# Side-chain preferences of a minibinder against the FDX-ACB domain

Target, the FDX-ACB domain of the probable mitochondrial phenylalanine–tRNA ligase of Drosophila melanogaster: SHYPQCTNDLSFWLPQDIEVDAGFSPNDFYDLVRSVAGDMVEQISLVDKFKHPKTGKSSVCFRIVYRHMERTLTQAEVNEIHKQIASASVDSFNVQIR

Starting design, a 90-residue minibinder: NRLKEMIEELYEALKELIMLAVEEGLSEEDALEAAKKVGENMGLSEDQTEELVKDFKFILDWALTSPNMNEVFEDLKDFAQIFMEEVAAQ

Computed backbone of the complex, before any changes:
């Protein structure tokens, strides 16, 4: 696409005792993002993982590249769909948005 | 109170080390040696200081690659509180 991109990160705490590939699959997150945002998402990547040495909880950060093949996305559209992805993540994975 | 003061002292010292490593090029090795001296200066036992350095290394390694330093400092503050509460309970 020749249209501009917008990159946003989404970070959240996984539930206690849940870790990447041990109760939480990045592929399930990718599927959820595609289900919510469809044509507005070009790329999703897991860019950070952290397990807190004292609490034992795991945090993940996903980087989402928003771009449409046929038009320029507005900042308002990106903000709204990013919020919808965050809400869907809470509903689907019982995570706490950071 | 004295525990709160110690928590804040530890947090601020470790935060400074993370900022030096991330922003000013302080090596990880030097940051860990400095963290060891922080523990010693605060009166931690040898075992407590070793645990401090081990756990700090884990957070420092994360901080060097983290896209969000606000999350790093939030988590460091939680670390300092829990760590010092454990020290006080010993």
């Amino acid at each position: 696409s020749h249209y501009p991109q917008c990159t946003n990160d989404l970070s959240f705490w996984l539930p206690q005792d849940i870790e990447v590939d041990a109760g939480f699959s990045p592929n399930d997150f990718y599927d959820l993002v595609r289900s919510v945002a469809g044509d507005m998402v070009e790329q999703i990547s897991l860019v950070d993982k952290f397990k807190h040495p004292k609490t034992g909880k795991s945090s993940v950060c996903f980087r989402i590249v928003y771009r449409h093949m046929e038009r320029t996305l507005t900042q308002a559209e990106v903000n709204e769909i990013h919020k919808q992805i965050a809400s869907a993540s809470v509903d689907s994975f019982n995570v706490q948005i950071r | 109170n004295r525990l709160k003061e110690m928590i804040e002292e530890l947090y601020e010292a470790l935060k400074e080390l993370i900022m030096l490593a991330v922003e000013e090029g302080l090596s990880e090795e030097d940051a860990l040696e400095a963290a060891k001296k922080v523990g010693e200066n605060m009166g931690l036992s040898e075992d407590q200081t070793e645990e401090l350095v081990k756990d700090f290394k884990f957070i420092l390694d994360w901080a060097l690659t983290s896209p969000n330093m606000n999350e790093v400092f939030e988590d460091l503050k939680d670390f300092a509180q829990i760590f010092m509460e454990e020290v006080a309970a010993q």

The site spans target strands carrying Ser11, Trp13, Asp48, Phe50 and His52, along with the loop residues Pro53, Lys54 and Arg98. Binder helix 3 lies against target Asp48, Phe50, Pro53 and Lys54, and the loop that follows passes Asp48. Helix 4 runs from target Ser11 and Arg98 to Lys54. All structures and effects described here come from computational prediction, not measurement, and real binding may differ.

Mutant 1. E51I and I82E replace a glutamate that forms a salt bridge with target Lys54 and an isoleucine that rests against the same lysine. The predicted interface is about as good as that of the starting design, which remains the running best. The binder sits differently, with Ile51 against target Val47 and Asp48 and no lasting contact for Glu82, so the tie says little about either position in the original arrangement.

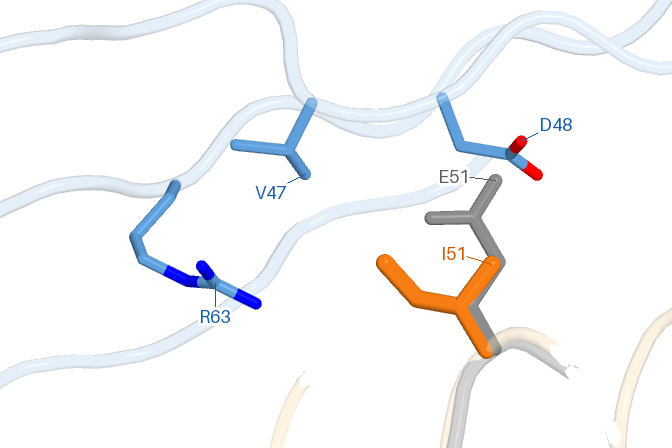
E51I near target Val47, Asp48 and Arg63, with the earlier binder overlaid on the mutant's pose, the old side chain gray, the new one orange and target residues blue. Each close-up shows one of several predicted models, with close polar atoms joined by dashes; the text counts only contacts that most of the models share.

Mutant 2. F79L and F83V shrink two helix 4 phenylalanines that lie against target Lys54. This binder is expected to bind far less avidly than the running best, and it has no reliable placement on the target. The rings may cradle the lysine's hydrocarbon stem in a way that smaller side chains cannot, though their separate contributions are unknown.

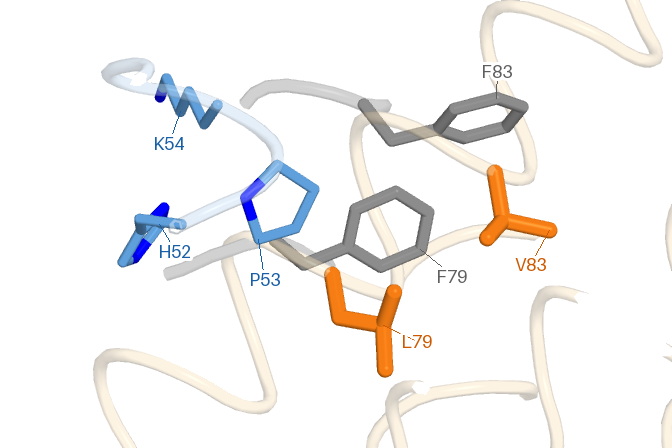
F79L and F83V with target His52, Pro53 and Lys54.

Mutant 3. I59M and F79Y alter the binder's contacts with target Pro53 and Lys54, respectively. The predicted effect on binding is strongly detrimental, and no dependable bound structure emerges. Methionine is more flexible than isoleucine, and tyrosine adds a hydroxyl that needs room and a polar partner. Either could disturb a close nonpolar fit.

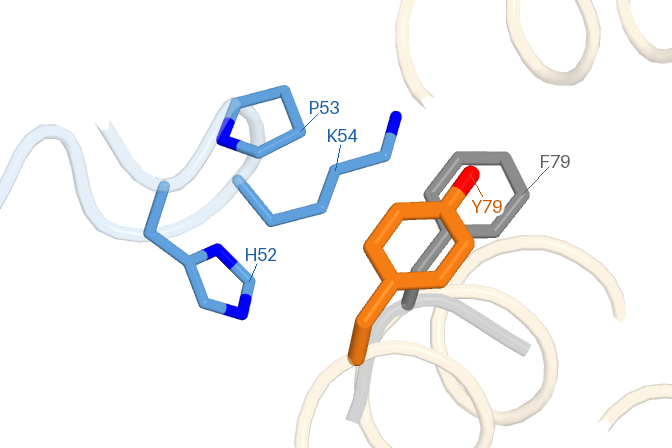
F79Y beside target His52, Pro53 and Lys54.

Mutant 4. E86Q neutralizes a helix 4 glutamate that forms a salt bridge with target Lys54. Predicted affinity falls sharply, and the binder's position becomes uncertain. Since glutamine is nearly the same size and nothing else changes, the negative charge is probably what matters here.

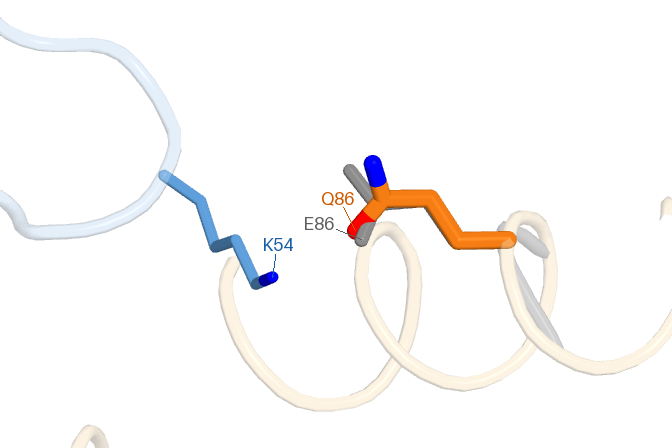
E86Q and target Lys54, with the mutant overlaid on the earlier design's pose.

Mutant 5. S66R replaces a loop serine that grazes target Asp48. D75Y replaces an aspartate that nestles against target Trp13, Phe50 and His52, makes a backbone hydrogen bond with His52 and pairs with Arg98. The modelled interface is far worse than that of the running best, with no trustworthy contacts to inspect. A bulky, neutral ring plausibly cannot fill the aspartate's role, although Arg66 may share the blame.

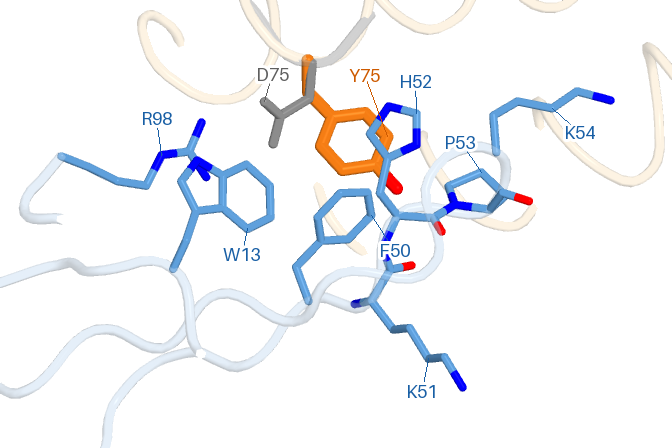
D75Y overlaid on the earlier design's pose, among target residues including Trp13, Phe50, His52 and Arg98.

Mutant 6. S66T adds a methyl group to the serine near target Asp48, and F83M removes a ring from beside target Lys54. The binder is predicted to hold the target much less tightly than the running best, and it finds no well-defined position. Losing the flat face of Phe83 would fit both this result and mutant 2, but neither isolates it.

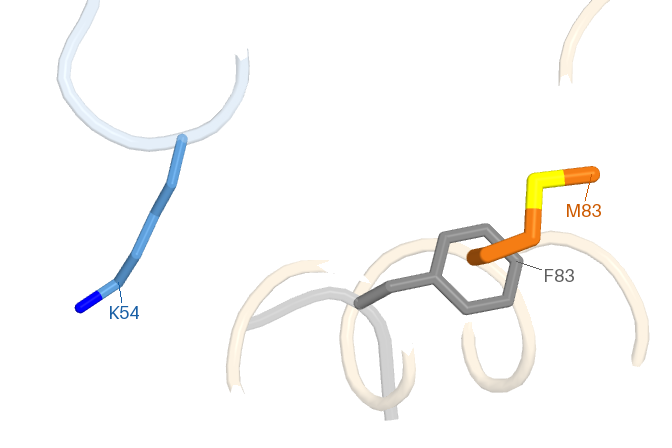
F83M next to target Lys54.

Mutant 7. P67E and N68K change the loop between helices 3 and 4, where the proline leans on target Asp48 and the asparagine has no consistent partner. The computed effect on binding is favorable, and this becomes the running best. Glu67 forms a salt bridge with target Arg63, while Lys68 forms one with target Asp9 and lies against Cys61. Binder Ser66 also gains a hydrogen bond to target Asp48, and binder Glu86 now packs against target Lys54. Matching charges appear to extend the interface across the strands, with the credit belonging to the pair.

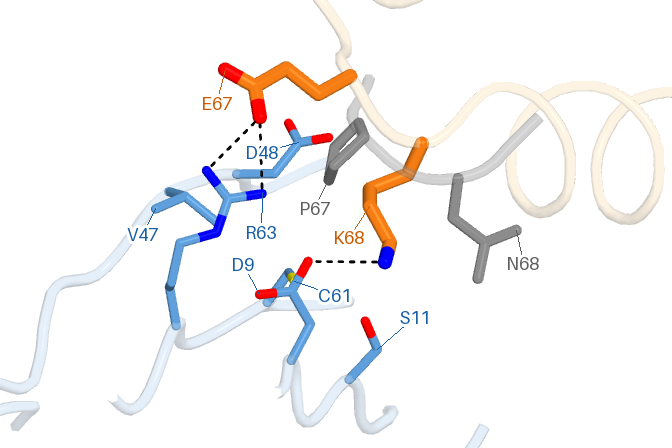
P67E and N68K with target residues including Asp9, Asp48, Cys61 and Arg63.

Mutant 8. I59L reshapes an isoleucine that now touches both Phe50 and Pro53 of the target, and F83R replaces a ring beside target Lys54. Predicted affinity drops steeply. The binder adopts another orientation, in which Leu59 has no stable contact and Arg83 only brushes target Pro53. Repulsion between the arginine and target Lys54 is a plausible cause, and the altered branching at position 59 may contribute.

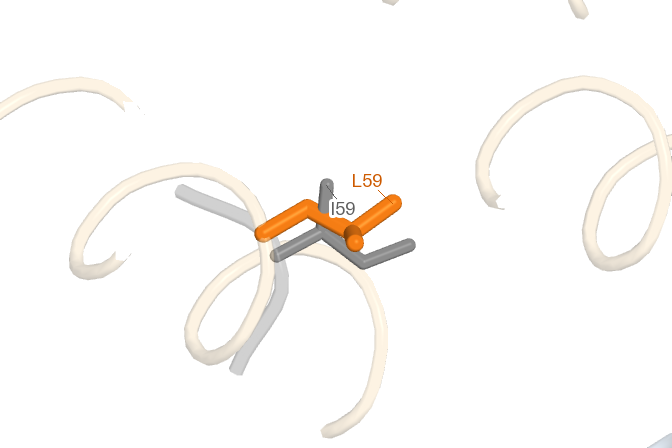
I59L, with the earlier binder overlaid on the mutant's pose and no target residue near enough to draw.

Mutant 9. F58V trims a helix 3 phenylalanine that, in the running best, rests on target Pro53. The predicted interface improves, so F58V is carried forward with P67E and N68K. Val58 keeps the proline contact, suggesting that a small nonpolar side chain is enough. The contacts do not explain why it does better.

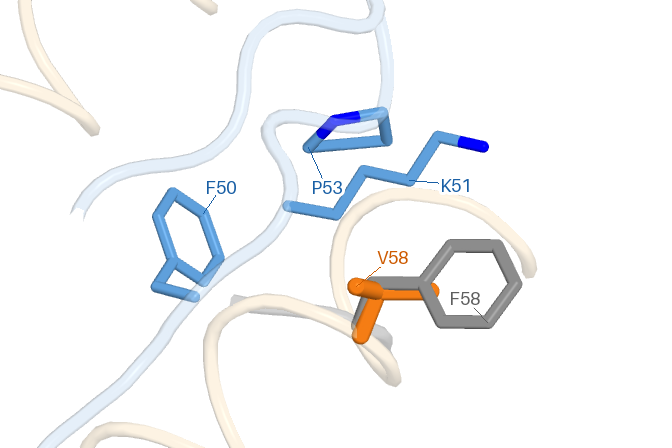
F58V facing target Phe50, Lys51 and Pro53.

Mutant 10. E74R and D75Q remove two acids that pair with target Arg98, the second also engaging target Trp13, Phe50 and His52. This binder is expected to bind much less avidly than the running best. Arg74 has no steady partner, and Gln75 keeps only the packing against Trp13 and Phe50. Binder Asp78 and Phe79 pick up target His52 and Pro53, respectively, but binder Glu71 loses its hydrogen bond to target Ser11. Binder Lys68 leaves target Cys61 and sits near the like-charged Arg63. The lost negative charge around target Arg98 is the likeliest cause.

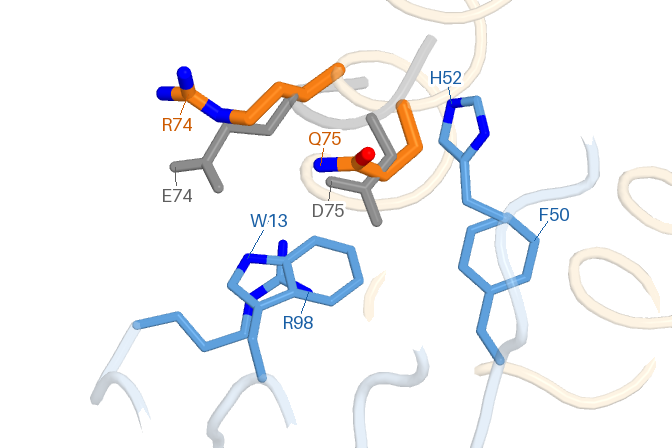
E74R and D75Q with target Trp13, Phe50, His52 and Arg98.

Mutant 11. E74V and D75R replace the same two partners of target Arg98, this time putting the positive charge at position 75. The predicted effect is severely detrimental, leaving no reliable binding geometry. Both acids are again gone, and a long cation probably suits the aspartate's place beside target Arg98 poorly.

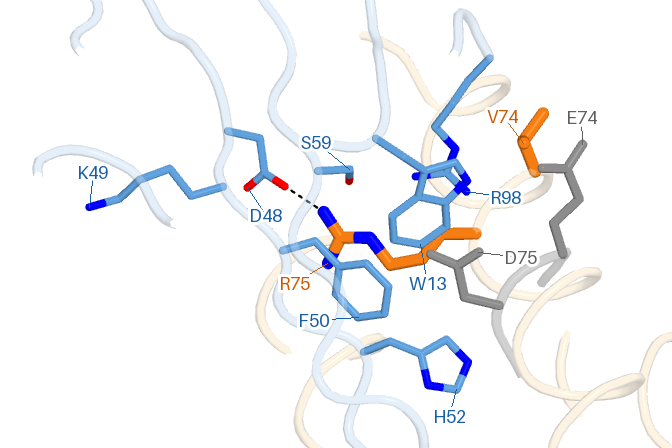
E74V and D75R among target residues including Trp13, Phe50, His52 and Arg98.

Mutant 12. E67T removes the acid paired with target Arg63, and E71L replaces a glutamate that hydrogen-bonds to target Ser11 and both packs and pairs with Arg98. Predicted affinity stays about the same, and neither mutation is kept. Thr67 only skims Arg63, Leu71 still lies against Arg98, and binder Lys68 adds packing against target Asp9. These two salt bridges seem dispensable, perhaps because packing offsets their loss.

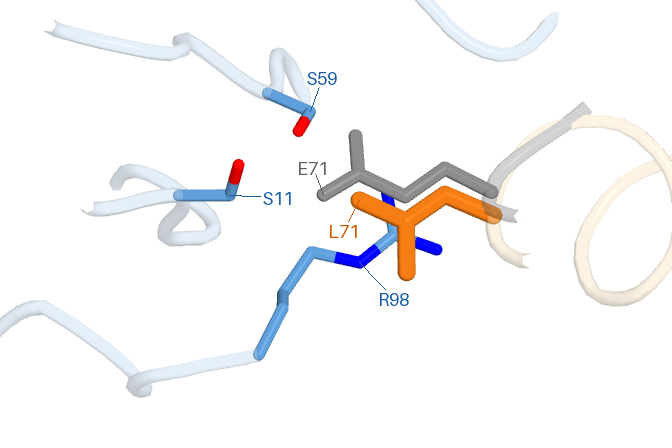
E71L near target Ser11, Ser59 and Arg98.

Mutant 13. W62Y changes a tryptophan that covers target Asp48 and Phe50 and hydrogen-bonds to Asp48, while E71L again replaces the partner of target Ser11 and Arg98. The modelled interface roughly equals that of the running best, which stays in place. Tyr62 reproduces the tryptophan's contacts, and Leu71 packs against Arg98 and makes a backbone hydrogen bond with it. Tyrosine probably substitutes well because it offers a similar aromatic face.

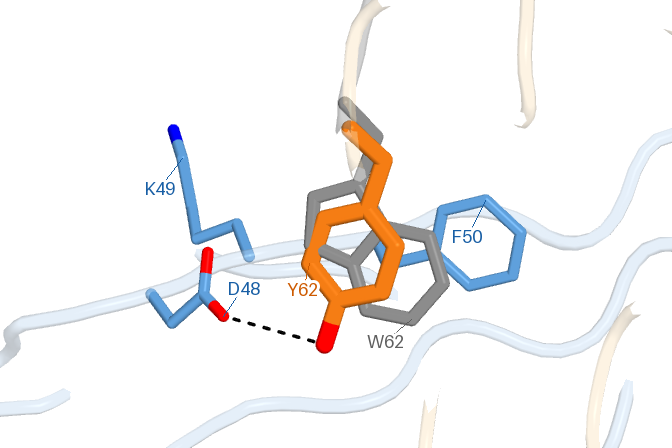
W62Y with target Asp48, Lys49 and Phe50.

Mutant 14. E24K reverses a charge on helix 1, at a position with no persistent target contact. The binder is expected to bind about as avidly as the running best, and the mutation is not retained. Lys24 finds no partner on the target either, which likely explains the indifference.

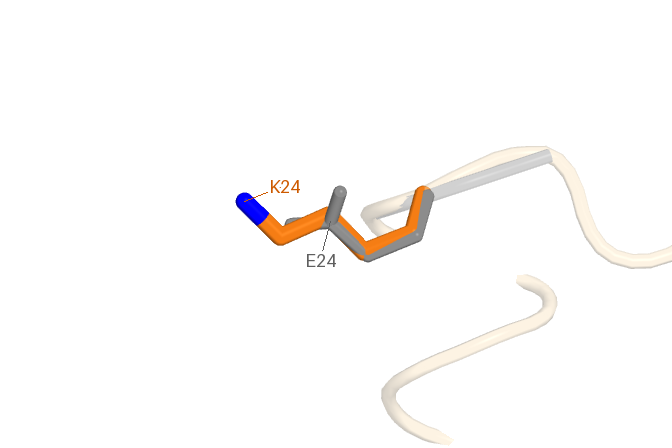
E24K, with no target residue near enough to draw.

Mutant 15. I59T puts a smaller, more polar residue where isoleucine meets target Phe50 and Pro53, and E74D shortens an acid paired with target Arg98. The computed effect on binding is strongly unfavorable. Both new side chains scarcely reach those partners. Reach therefore seems to matter even when branching or charge is preserved, although the loss cannot be divided between the two.

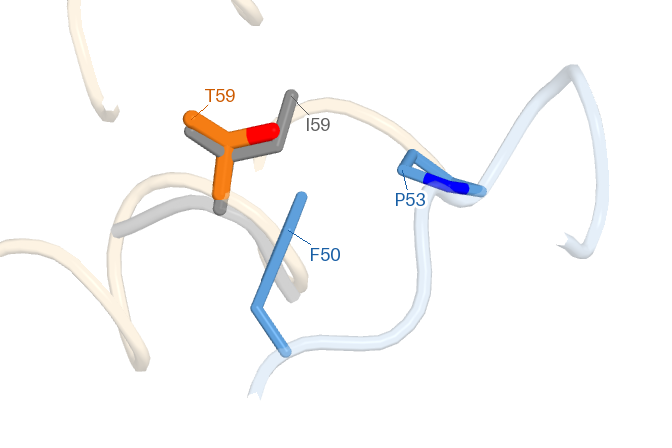
I59T opposite target Phe50 and Pro53.

Mutant 16. W62Y alone replaces the tryptophan that lies on target Asp48 and Phe50 and donates a hydrogen bond to Asp48. Predicted affinity is essentially unchanged, and the running best keeps Trp62. Tyr62 retains the packing but here lacks the hydrogen bond, while binder Glu71 gains a backbone hydrogen bond with target Arg98. Together with mutant 13, this suggests that aromatic packing matters more at position 62 than the hydrogen bond.

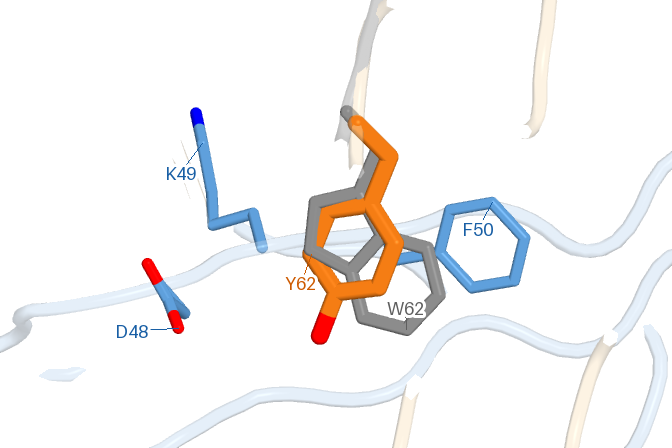
W62Y beside target Asp48, Lys49 and Phe50.

Mutant 17. F79D puts a short acid in place of a ring that lies against target Lys54. The predicted interface is far poorer than that of the running best, and the binder cannot be placed with confidence. Although aspartate could in principle attract the lysine, this position appears to need a large nonpolar surface, for the interface or for the binder's own packing.

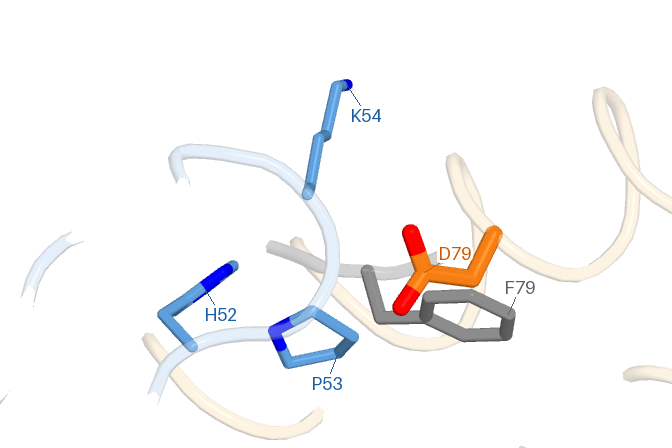
F79D with target His52, Pro53 and Lys54.

Mutant 18. N41K changes a helix 2 residue with no regular target contact, and E71Y replaces the glutamate that engages target Ser11 and Arg98. This binder is predicted to bind more avidly than the running best and takes its place. Lys41 likewise makes no regular contact, while Tyr71 trades the hydrogen bond and salt bridge for packing against both Ser11 and Arg98. A broad ring spanning the two is the likelier source of the gain, but neither mutation is tested alone.

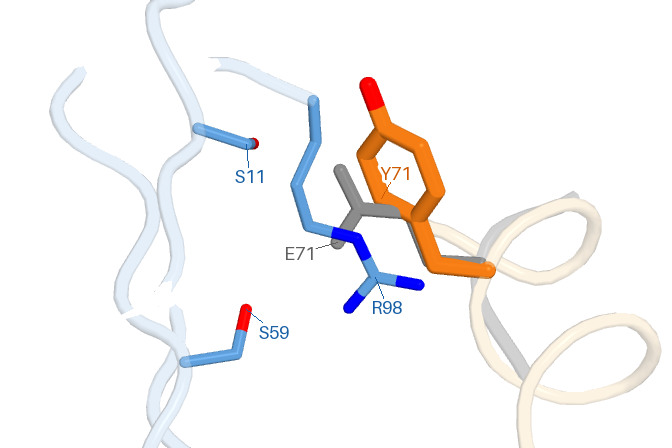
E71Y with target Ser11, Ser59 and Arg98.

The best design overall is mutant 18, which carries N41K, F58V, P67E, N68K and E71Y. Its interface is modelled with confidence and is predicted to be far better than that of the starting design.

Final sequence: NRLKEMIEELYEALKELIMLAVEEGLSEEDALEAAKKVGEKMGLSEDQTEELVKDFKVILDWALTSEKMNYVFEDLKDFAQIFMEEVAAQ

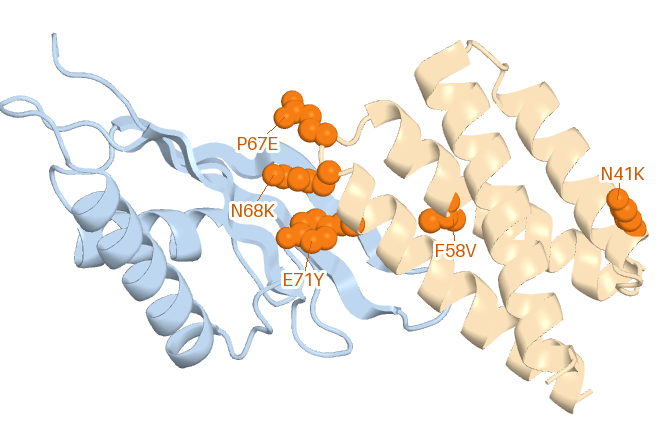
The whole final complex, with the target pale blue, the binder pale orange and the side chains that differ from the start as orange spheres.

The predictions favor a binder that surrounds target Lys54 with both nonpolar surface and negative charge. Binder Phe79, Ile82 and Phe83 supply the surface, and Glu51, Asp55 and Glu86 the charge, with single mutations supporting Phe79 and Glu86 most directly. At target Arg98 they favor the binder's acidic pair Glu74 and Asp75, the latter also fitting against target Trp13, Phe50 and His52. Along target Pro53, Phe50 and Asp48, helix 3 does best with valine at 58, isoleucine at 59 and either tryptophan or tyrosine at 62.

Further across the strands, the predictions favor binder Glu67 and Lys68 opposite target Arg63 and Asp9, though the acid appears replaceable. Position 71 does not seem to need a charge, and the best design has tyrosine there. The changes to avoid are neutralizing binder Glu86, making position 79 acidic and stripping the acids from 74 and 75. Every mutant that alters Ile59, Glu74, Phe79 or Phe83 is predicted to fare far worse, so even conservative substitutions there deserve caution, bearing in mind that most of this evidence comes from paired mutations.